The target is a protein of peptidase inhibitor family I36, possibly a single domain of it.

Target sequence: MFIPRTKIRGAATAAAMAATLIGLGAGTAGAADWPPLQEGGYLYAGSNGSGTVTAVDLDDLGTCHTPSRASLSIQIVSGSRSVVVYSGAGCTGASWASGSLAQSNLPWAALSYRVVPA

Starting nanobody, numbered sequentially along the chain: DVQLVESGGGLVQPGGSLRLSCAASGRTFSITAMGWFRQAPGKEREFVVAIFRSGTTYDAVSLEGRFTISRDNAKNTVYLQINSLRPEDTAVYYCASEVDLGYYGGGYRGKYSYWGQGTLVTVSS

Computed backbone of the complex, before any changes:
Amino acid sequence: MFIPRTKIRGAATAAAMAATLIGLGAGTAGAADWPPLQEGGYLYAGSNGSGTVTAVDLDDLGTCHTPSRASLSIQIVSGSRSVVVYSGAGCTGASWASGSLAQSNLPWAALSYRVVPA
Amino acid sequence: DVQLVESGGGLVQPGGSLRLSCAASGRTFSITAMGWFRQAPGKEREFVVAIFRSGTTYDAVSLEGRFTISRDNAKNTVYLQINSLRPEDTAVYYCASEVDLGYYGGGYRGKYSYWGQGTLVTVSS
């Protein structure tokens, strides 16, 4: 059974994002449970946009970031930026690029990332 | 790879409407999202609206719902409906597609953006 999604505006509820949600109920209902998309880059500790979120500074080009938690999924809406994630810390190991418009589970747990032009 | 051709740009009056088209060809089965961006002179390209393979759509909040994307899967075409046009909407409008090249796409694996050549929309009284 499809769970159809209607148009969702990109920001509007920013106040809810300021209080980091602790990921109760992560992944309990298929892929349709992603958070609403909004402009920006967001890495998630769990699948399907679940768990602790890392807000990516899309203006910080080239800098390698190694968050305290691995990431398993990403949402990105950007006009000119892509996020490259890496399987190892310090932007080492295998790499995977998000593109500028993505809602995707990562191919493996990503320990680090950097922002590049899209 | 994917090729994108935009059409439908032109000169319109404030308050008017316009519909842009973007036809995709090539590896269209691998497209995971398509969207519209725009670039005014001297500005960075900015997000307007996107549609994902699932059919879910998203639009930039700053555009106040005046921009709507739709898709015709049989033609591999997305449309941008622009309503209540304002002079500040003057820009080159670019179609973009995100393509999943899978595990073996040279360089980085993952998703890659392909862009059309753009179509100019001019809004003036």
């Amino acid at each position: 059974m499809f769970i159809p999604r209607t148009k969702i505006r990109g920001a509007a509820t920013a106040a809810a994002m300021a209080a980091t949600l602790i990921g109760l109920g992560a992944g309990t209902a298929g892929a349709a449970d992603w958070p609403p998309l909004q402009e920006g880059g967001y890495l998630y500790a769990g699948s399907n946009g679940s768990g602790t979120v890392t807000a990516v500074d899309l203006d910080d080009l080239g800098t390698c970031h190694t968050p305290s938690r691995a990431s398993l999924s990403i949402q990105i809406v950007s006009g000119s930026r892509s996020v490259v994630v890496y399987s190892g810390a310090g932007c080492t190991g295998a790499s995977w690029a998000s593109g500028s418009l993505a809602q995707s589970n990562l191919p493996w747990a990503a320990l680090s990332y950097r922002v590049v032009p899209a | 790879d994917v090729q994108l051709v935009e059409s439908g740009g032109g000169l319109v009056q404030p308050g008017g409407s316009l519909r842009l088209s973007c036809a995709a060809s090539g590896r269209t089965f691998s497209i995971t999202a398509m969207g519209w961006f725009r670039q005014a002179p001297g500005k960075e390209r900015e997000f307007v609206v996107a549609i994902f393979r699932s059919g879910t759509t998203y639009d930039a909040v700053s555009l106040e719902g005046r921009f709507t994307i739709s898709r015709d899967n049989a033609k591999n075409t997305v449309y941008l409906q622009i309503n209540s046009l304002r002079p500040e909407d003057t820009a080159v409008y670019y179609c973009a597609s995100e393509v999943d090249l899978g595990y073996y796409g040279g360089g980085y694996r993952g998703k890659y953006s392909y862009w059309g050549q753009g179509t100019l929309v001019t809004v003036s009284s």

The structures and all effects on binding described here are computed, so they are plausible estimates and not measurements.

Step 1 applies T56S+R109Y to the starting nanobody, the initial baseline. T56 in CDR2 has no consistent contact with the target, while R109 in CDR3 forms a backbone-to-backbone hydrogen bond with target A97. The modelled interaction is essentially unchanged, and neither substitution is kept. The pose shifts and S56 grazes target P4, but Y109 retains the bond to A97, as is reasonable for a contact made by the main chain.

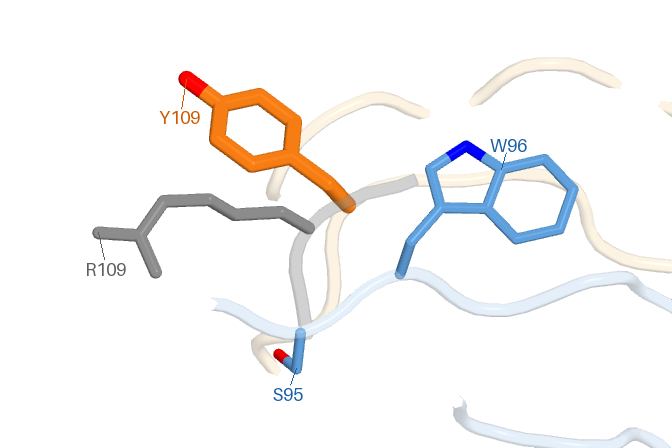
R109Y near target S95 and W96, with the old side chain in gray, the new one in orange and target residues in blue. In every panel, a dashed line is a polar contact in that particular model; the text follows the consensus of the predictions, so the two can differ.

Step 2 tests E98M. In CDR3, E98 rests against target G99, S100 and L101 and hydrogen-bonds to S100, including its backbone. The substitution is predicted to be harmful and is dropped. The variant has no reliable pose, but methionine lacks the polar end of glutamate and probably cannot satisfy the hydrogen-bonding groups of this target loop.

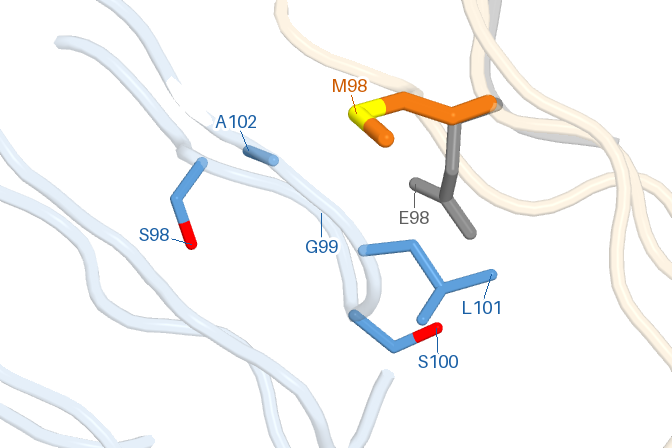
E98M laid onto the baseline pose, beside target residues S98 to A102.

Step 3 combines T56D+R109Q, again replacing a threonine with no lasting contact and the arginine whose backbone pairs with target A97. The pair is predicted to be harmless but brings no gain, so the baseline stands. D56 finds no partner, Q109 only brushes target W96 and A97, and binder E98 loses its packing against target S100. Neither original side chain appears essential.

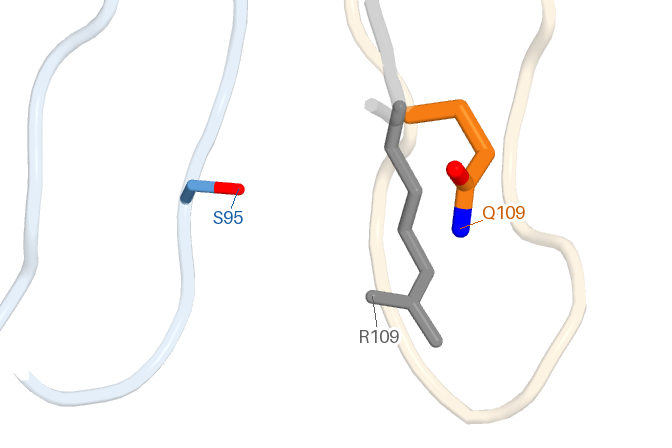
R109Q beside target S95.

In step 4, D59L+Y108E replaces a CDR2 aspartate that forms salt bridges with target K7 and R9, and a CDR3 tyrosine that lies against target V84 and S95. The modelled interaction gets weaker, and the pair is discarded. No dependable pose emerges. Leucine cannot form salt bridges, and glutamate puts a charge where an aromatic ring was, so either could be responsible.

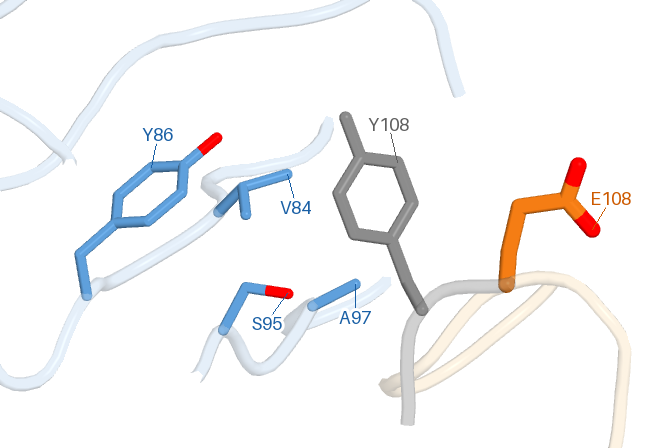
Y108E laid onto the baseline pose, near target V84, Y86, S95 and A97.

Step 5 introduces G110Y+S113I in CDR3. G110 makes only glancing contact with target W96 and A97, and S113 hydrogen-bonds to target S100. Predicted binding falls sharply, leaving the baseline in place. The variant cannot be placed with confidence. A tyrosine may crowd the space by the target strand, and isoleucine lacks the serine hydroxyl, but the two effects cannot be separated.

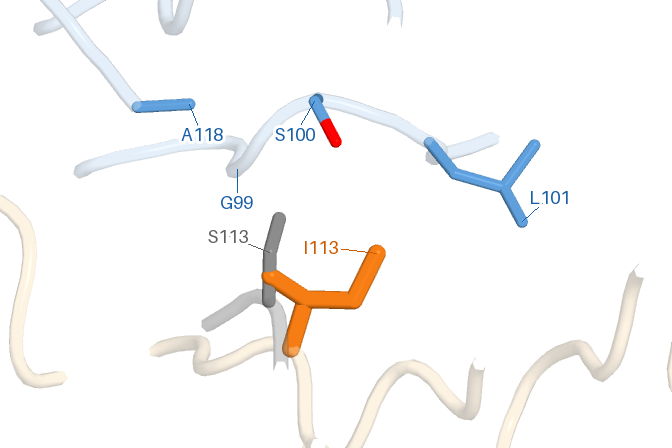
S113I near target G99, S100, L101 and A118.

Step 6 makes the single substitution G110N, at the glycine that skims target W96 and A97. It is predicted to be harmful and is not retained. N110 just reaches A97, and the pose shifts. Binder K111 loses its backbone pairing with A97, while binder E98 loses its packing on target S100 and its bond to that residue's backbone. Glycine may permit a loop shape, or a close approach, that a larger residue disturbs.

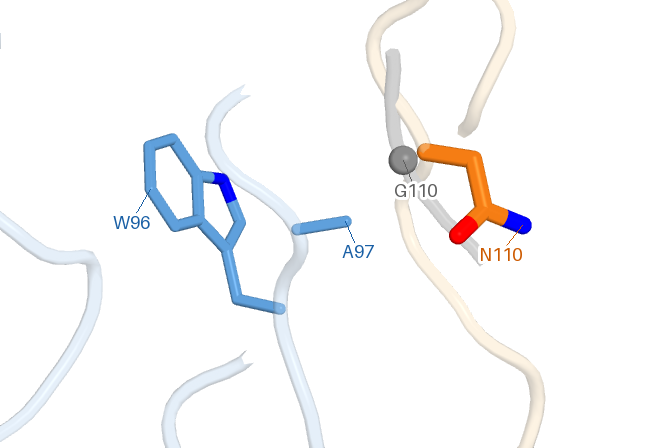
G110N beside target W96 and A97.

Step 7 tests E98N, at the glutamate that lies along target G99 to L101 and hydrogen-bonds to S100. The modelled interaction gets stronger, and this variant becomes the baseline. N98 hydrogen-bonds to the backbone of target S98, S100 and L101 while staying against G99 and L101. Elsewhere, binder F37 reaches target V77, the backbone of binder F47 bonds to target E39, and binder Y58 bonds to target Q103. A short, neutral amide can both donate and accept hydrogen bonds, which probably suits this stretch of backbone better than glutamate or methionine does.

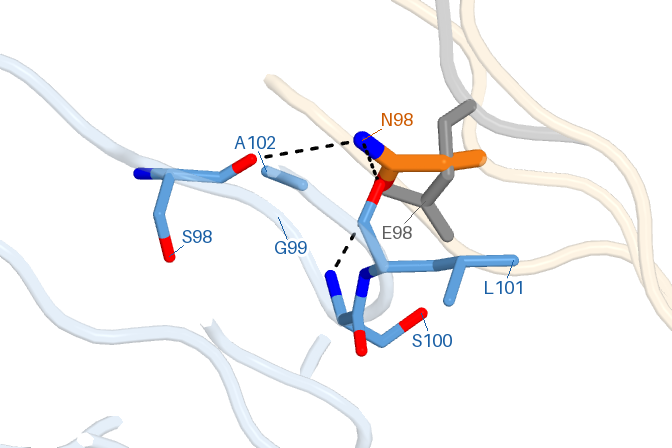
E98N among target S98, G99, S100, L101 and A102.

Step 8 applies A33D+F52T. A33 in CDR1 touches target L101, and F52 in CDR2 covers target L37, L101, A102 and Q103. The pair is predicted to be very harmful and is set aside. There is no trustworthy pose to inspect. Placing a charge against leucine and removing a broad aromatic surface could each disrupt this largely nonpolar patch.

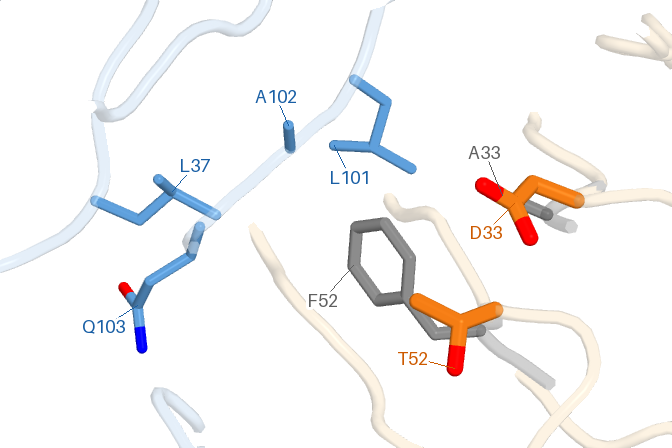
A33D+F52T near target L37, L101, A102 and Q103.

Step 9 pairs F52K+N98E, changing the phenylalanine over target L37 and L101 to Q103, and the asparagine bonded to the target backbone at S98, S100 and L101. The modelled interaction becomes much weaker, so the baseline is kept. Here too the pose is uncertain. Reversing step 7 presumably explains part of the loss. However, the variant differs from the starting nanobody only by F52K, and that design does adopt a defined pose, which suggests that lysine is a poor match for the leucine-lined patch.

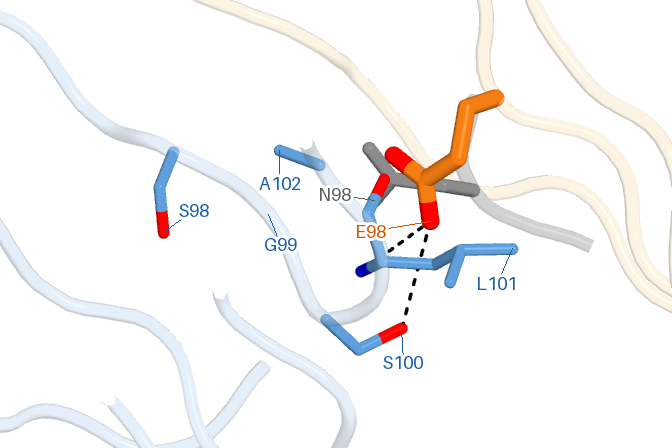
N98E beside target residues S98 to A102.

Step 10 introduces T32I+K111F. T32 in CDR1 has no persistent target contact, whereas K111 in CDR3 hydrogen-bonds to the backbone of target A97 and touches G99. The modelled interaction gets much stronger, and both substitutions enter the baseline. I32 stays clear of the target. F111 nestles against target W96, S98, A102 and S104 and pairs its backbone with A97. Binder Y108 trades target V84 for W96 and P107, and binder N98 loses its bond to the S100 backbone. Burial of the new ring beside the tryptophan is a plausible explanation, although an indirect contribution from I32 cannot be excluded.

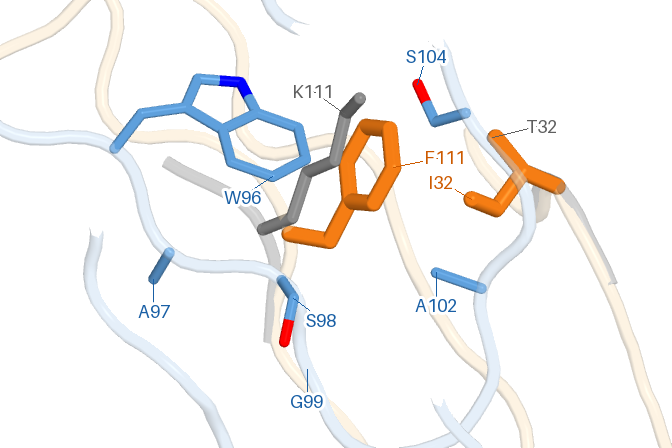
T32I+K111F with the previous binder laid onto the new pose, showing target W96 to G99, A102 and S104.

Step 11 tests M34T, at a CDR1 methionine that only grazes target L101. Predicted binding drops steeply, and the substitution is rejected. T34 has no regular contact with the target, and the pose shifts. So small a lost contact hardly explains the result. This side chain usually points into a nanobody's core, so methionine may be supporting the shape of the binding surface.

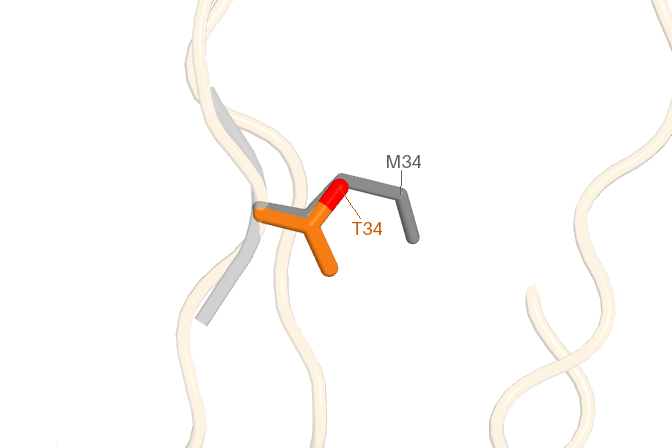
M34T with the previous binder laid onto the new pose, and no target residue close enough to be drawn.

In step 12, A50F+T56L alters CDR2, where A50 touches target L101 and T56 has no stable partner. The combination is predicted to be strongly harmful and is not carried forward. F50 contacts target L37, V77 and L101, and L56 lightly touches L37 and Q103. Binder F37 gains L101, but binder A33 loses it, and binder R45 comes away from target G79. The added bulk may pry apart an already close fit, though neither substitution is tested alone.

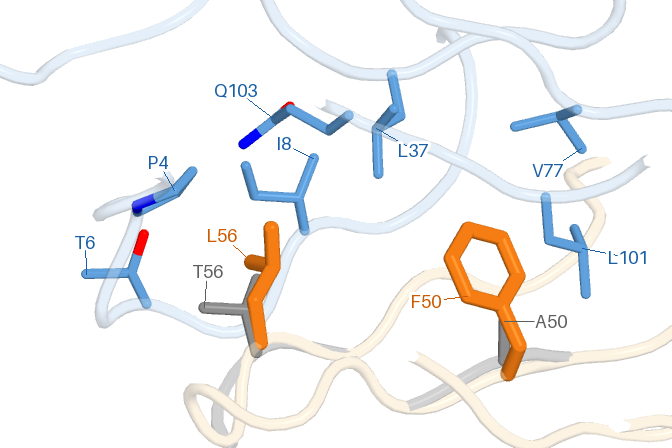
A50F+T56L with the previous binder laid onto the new pose, near target residues including L37, V77, L101 and Q103.

Step 13 applies R109P+Y112I in CDR3. R109 pairs its backbone with target A97, and Y112 has no consistent target contact. The pair is predicted to be helpful and joins the baseline. P109 preserves the bond to A97, and I112 remains off the target. Binder N98 regains its bond to the target S100 backbone, while binder R45 loses one to the G79 backbone. These contacts do not clearly explain the gain. Proline may stiffen the loop in a useful shape, but the credit belongs to the pair.

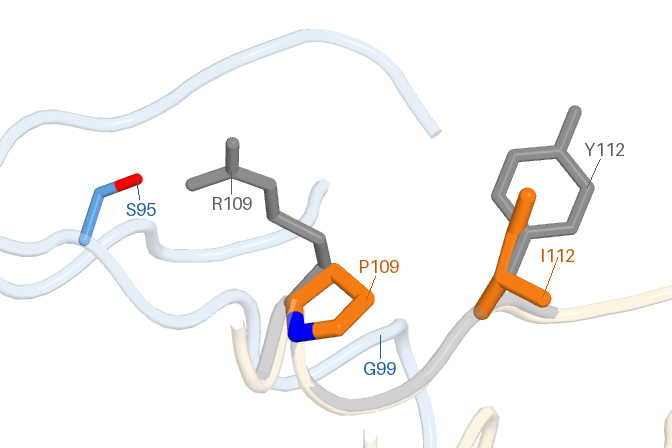
R109P+Y112I near target S95 and G99.

Step 14 tests G110D, at the glycine in light contact with target W96 and A97. The modelled interaction gets far weaker, and the glycine stays. D110 presses against A97 and hydrogen-bonds to its backbone, but the pose shifts. Binder F52 gains contact with target L101, binder S113 gains a bond to target S100, and binder E46 moves away from the like-charged target E39. Against this, binder F37 and R45 lose contact with target V77 and G79, respectively. As with asparagine, a side chain here seems to disturb the overall fit by more than new contacts repay.

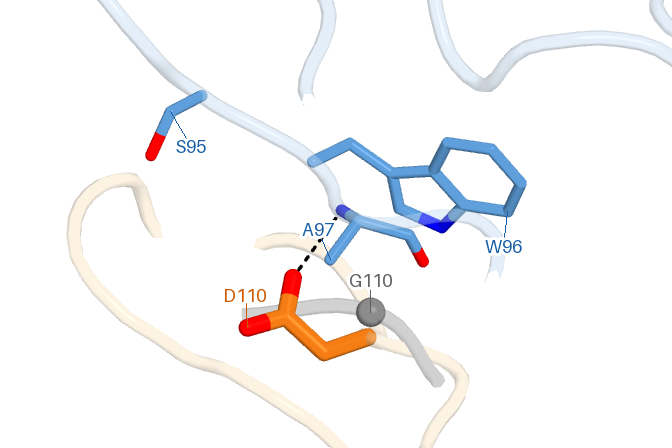
G110D beside target S95, W96 and A97.

Step 15 combines A33R+F111N. A33 sits against target L101, and F111 contacts target W96, S98, A102 and S104 while pairing its backbone with A97. A large loss of binding is predicted, and the baseline is unchanged. R33 touches L101 and A102, and binder F52 picks up L101. N111 keeps the backbone pairing and adds bonds to the A97 and S98 backbone, but leaves W96, A102 and S104. Binder Y108 also loses W96. Both the missing ring and the bulky charge beside L101 are likely costs.

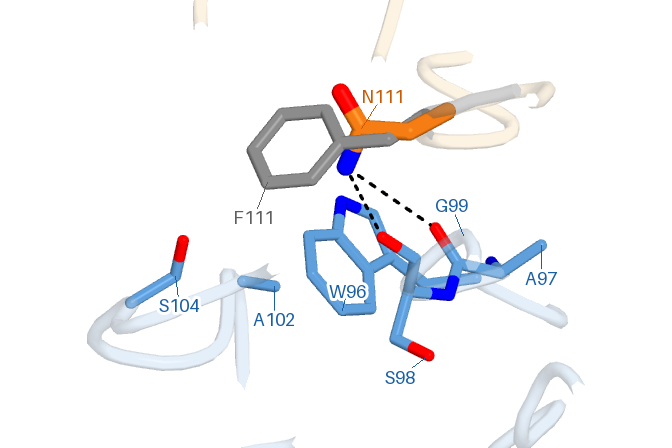
F111N near target W96, A97, S98, G99, A102 and S104.

Step 16 applies Y58S+F111S. Y58 in CDR2 lies against target L37 and hydrogen-bonds to Q103, and F111 occupies the site lined by target W96, S98, A102 and S104. The modelled interaction weakens greatly, and the pair is dropped. S58 still touches L37 but loses the bond to Q103. S111 forms backbone bonds with target A97 and G99, without any of the ring's packing. Hydrogen bonds again seem unable to replace aromatic surface, though the loss cannot be assigned to one position.

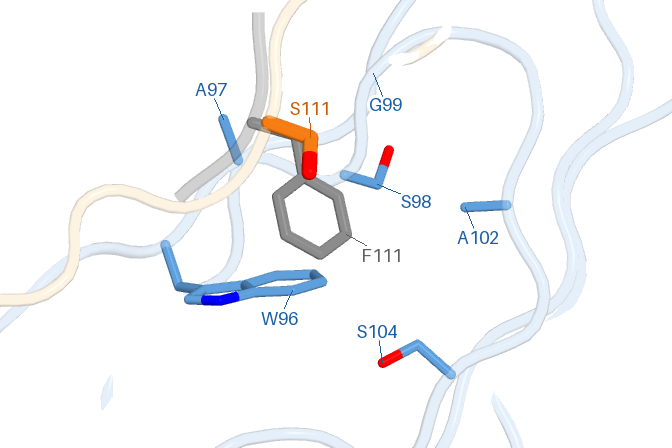
F111S near target W96, A97, S98, G99, A102 and S104.

The best design is the baseline from step 13, carrying T32I+E98N+R109P+K111F+Y112I. It has a confidently modelled interface and is predicted to bind much more strongly than the starting nanobody.

Final sequence: DVQLVESGGGLVQPGGSLRLSCAASGRTFSIIAMGWFRQAPGKEREFVVAIFRSGTTYDAVSLEGRFTISRDNAKNTVYLQINSLRPEDTAVYYCASNVDLGYYGGGYPGFISYWGQGTLVTVSS

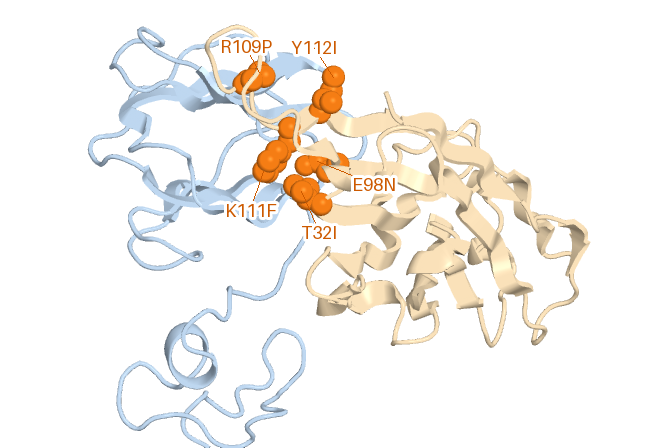
The whole final complex, with the target in pale blue, the binder in pale orange and side chains that differ from the start as orange spheres.

The predictions favor a binder whose CDR3 follows the target from W96 to S104. Binder position 98 is best served by a short, neutral amide that bonds to the backbone of the target's S98 to L101 stretch. Aromatic rings at binder positions 108 and 111 lie against target W96, while the main chain at 109 and 111 pairs with target A97 and S113 bonds to target S100. Position 109 tolerates varied side chains, with proline in the best design. Around target L37, L101 and Q103, the favored designs keep small alanines at binder positions 33 and 50 and aromatics at 52 and 58, while framework F37 and F47 cover target V77 and its surroundings.

The clearest things to avoid are replacing binder G110, shrinking M34 to threonine, and placing methionine at 98 or lysine at 52. Evidence from paired substitutions also argues against charge at binder position 33, bulk at 50 and small polar residues at 111. Added hydrogen bonds or contacts do not by themselves strengthen predicted binding when the surrounding fit is lost.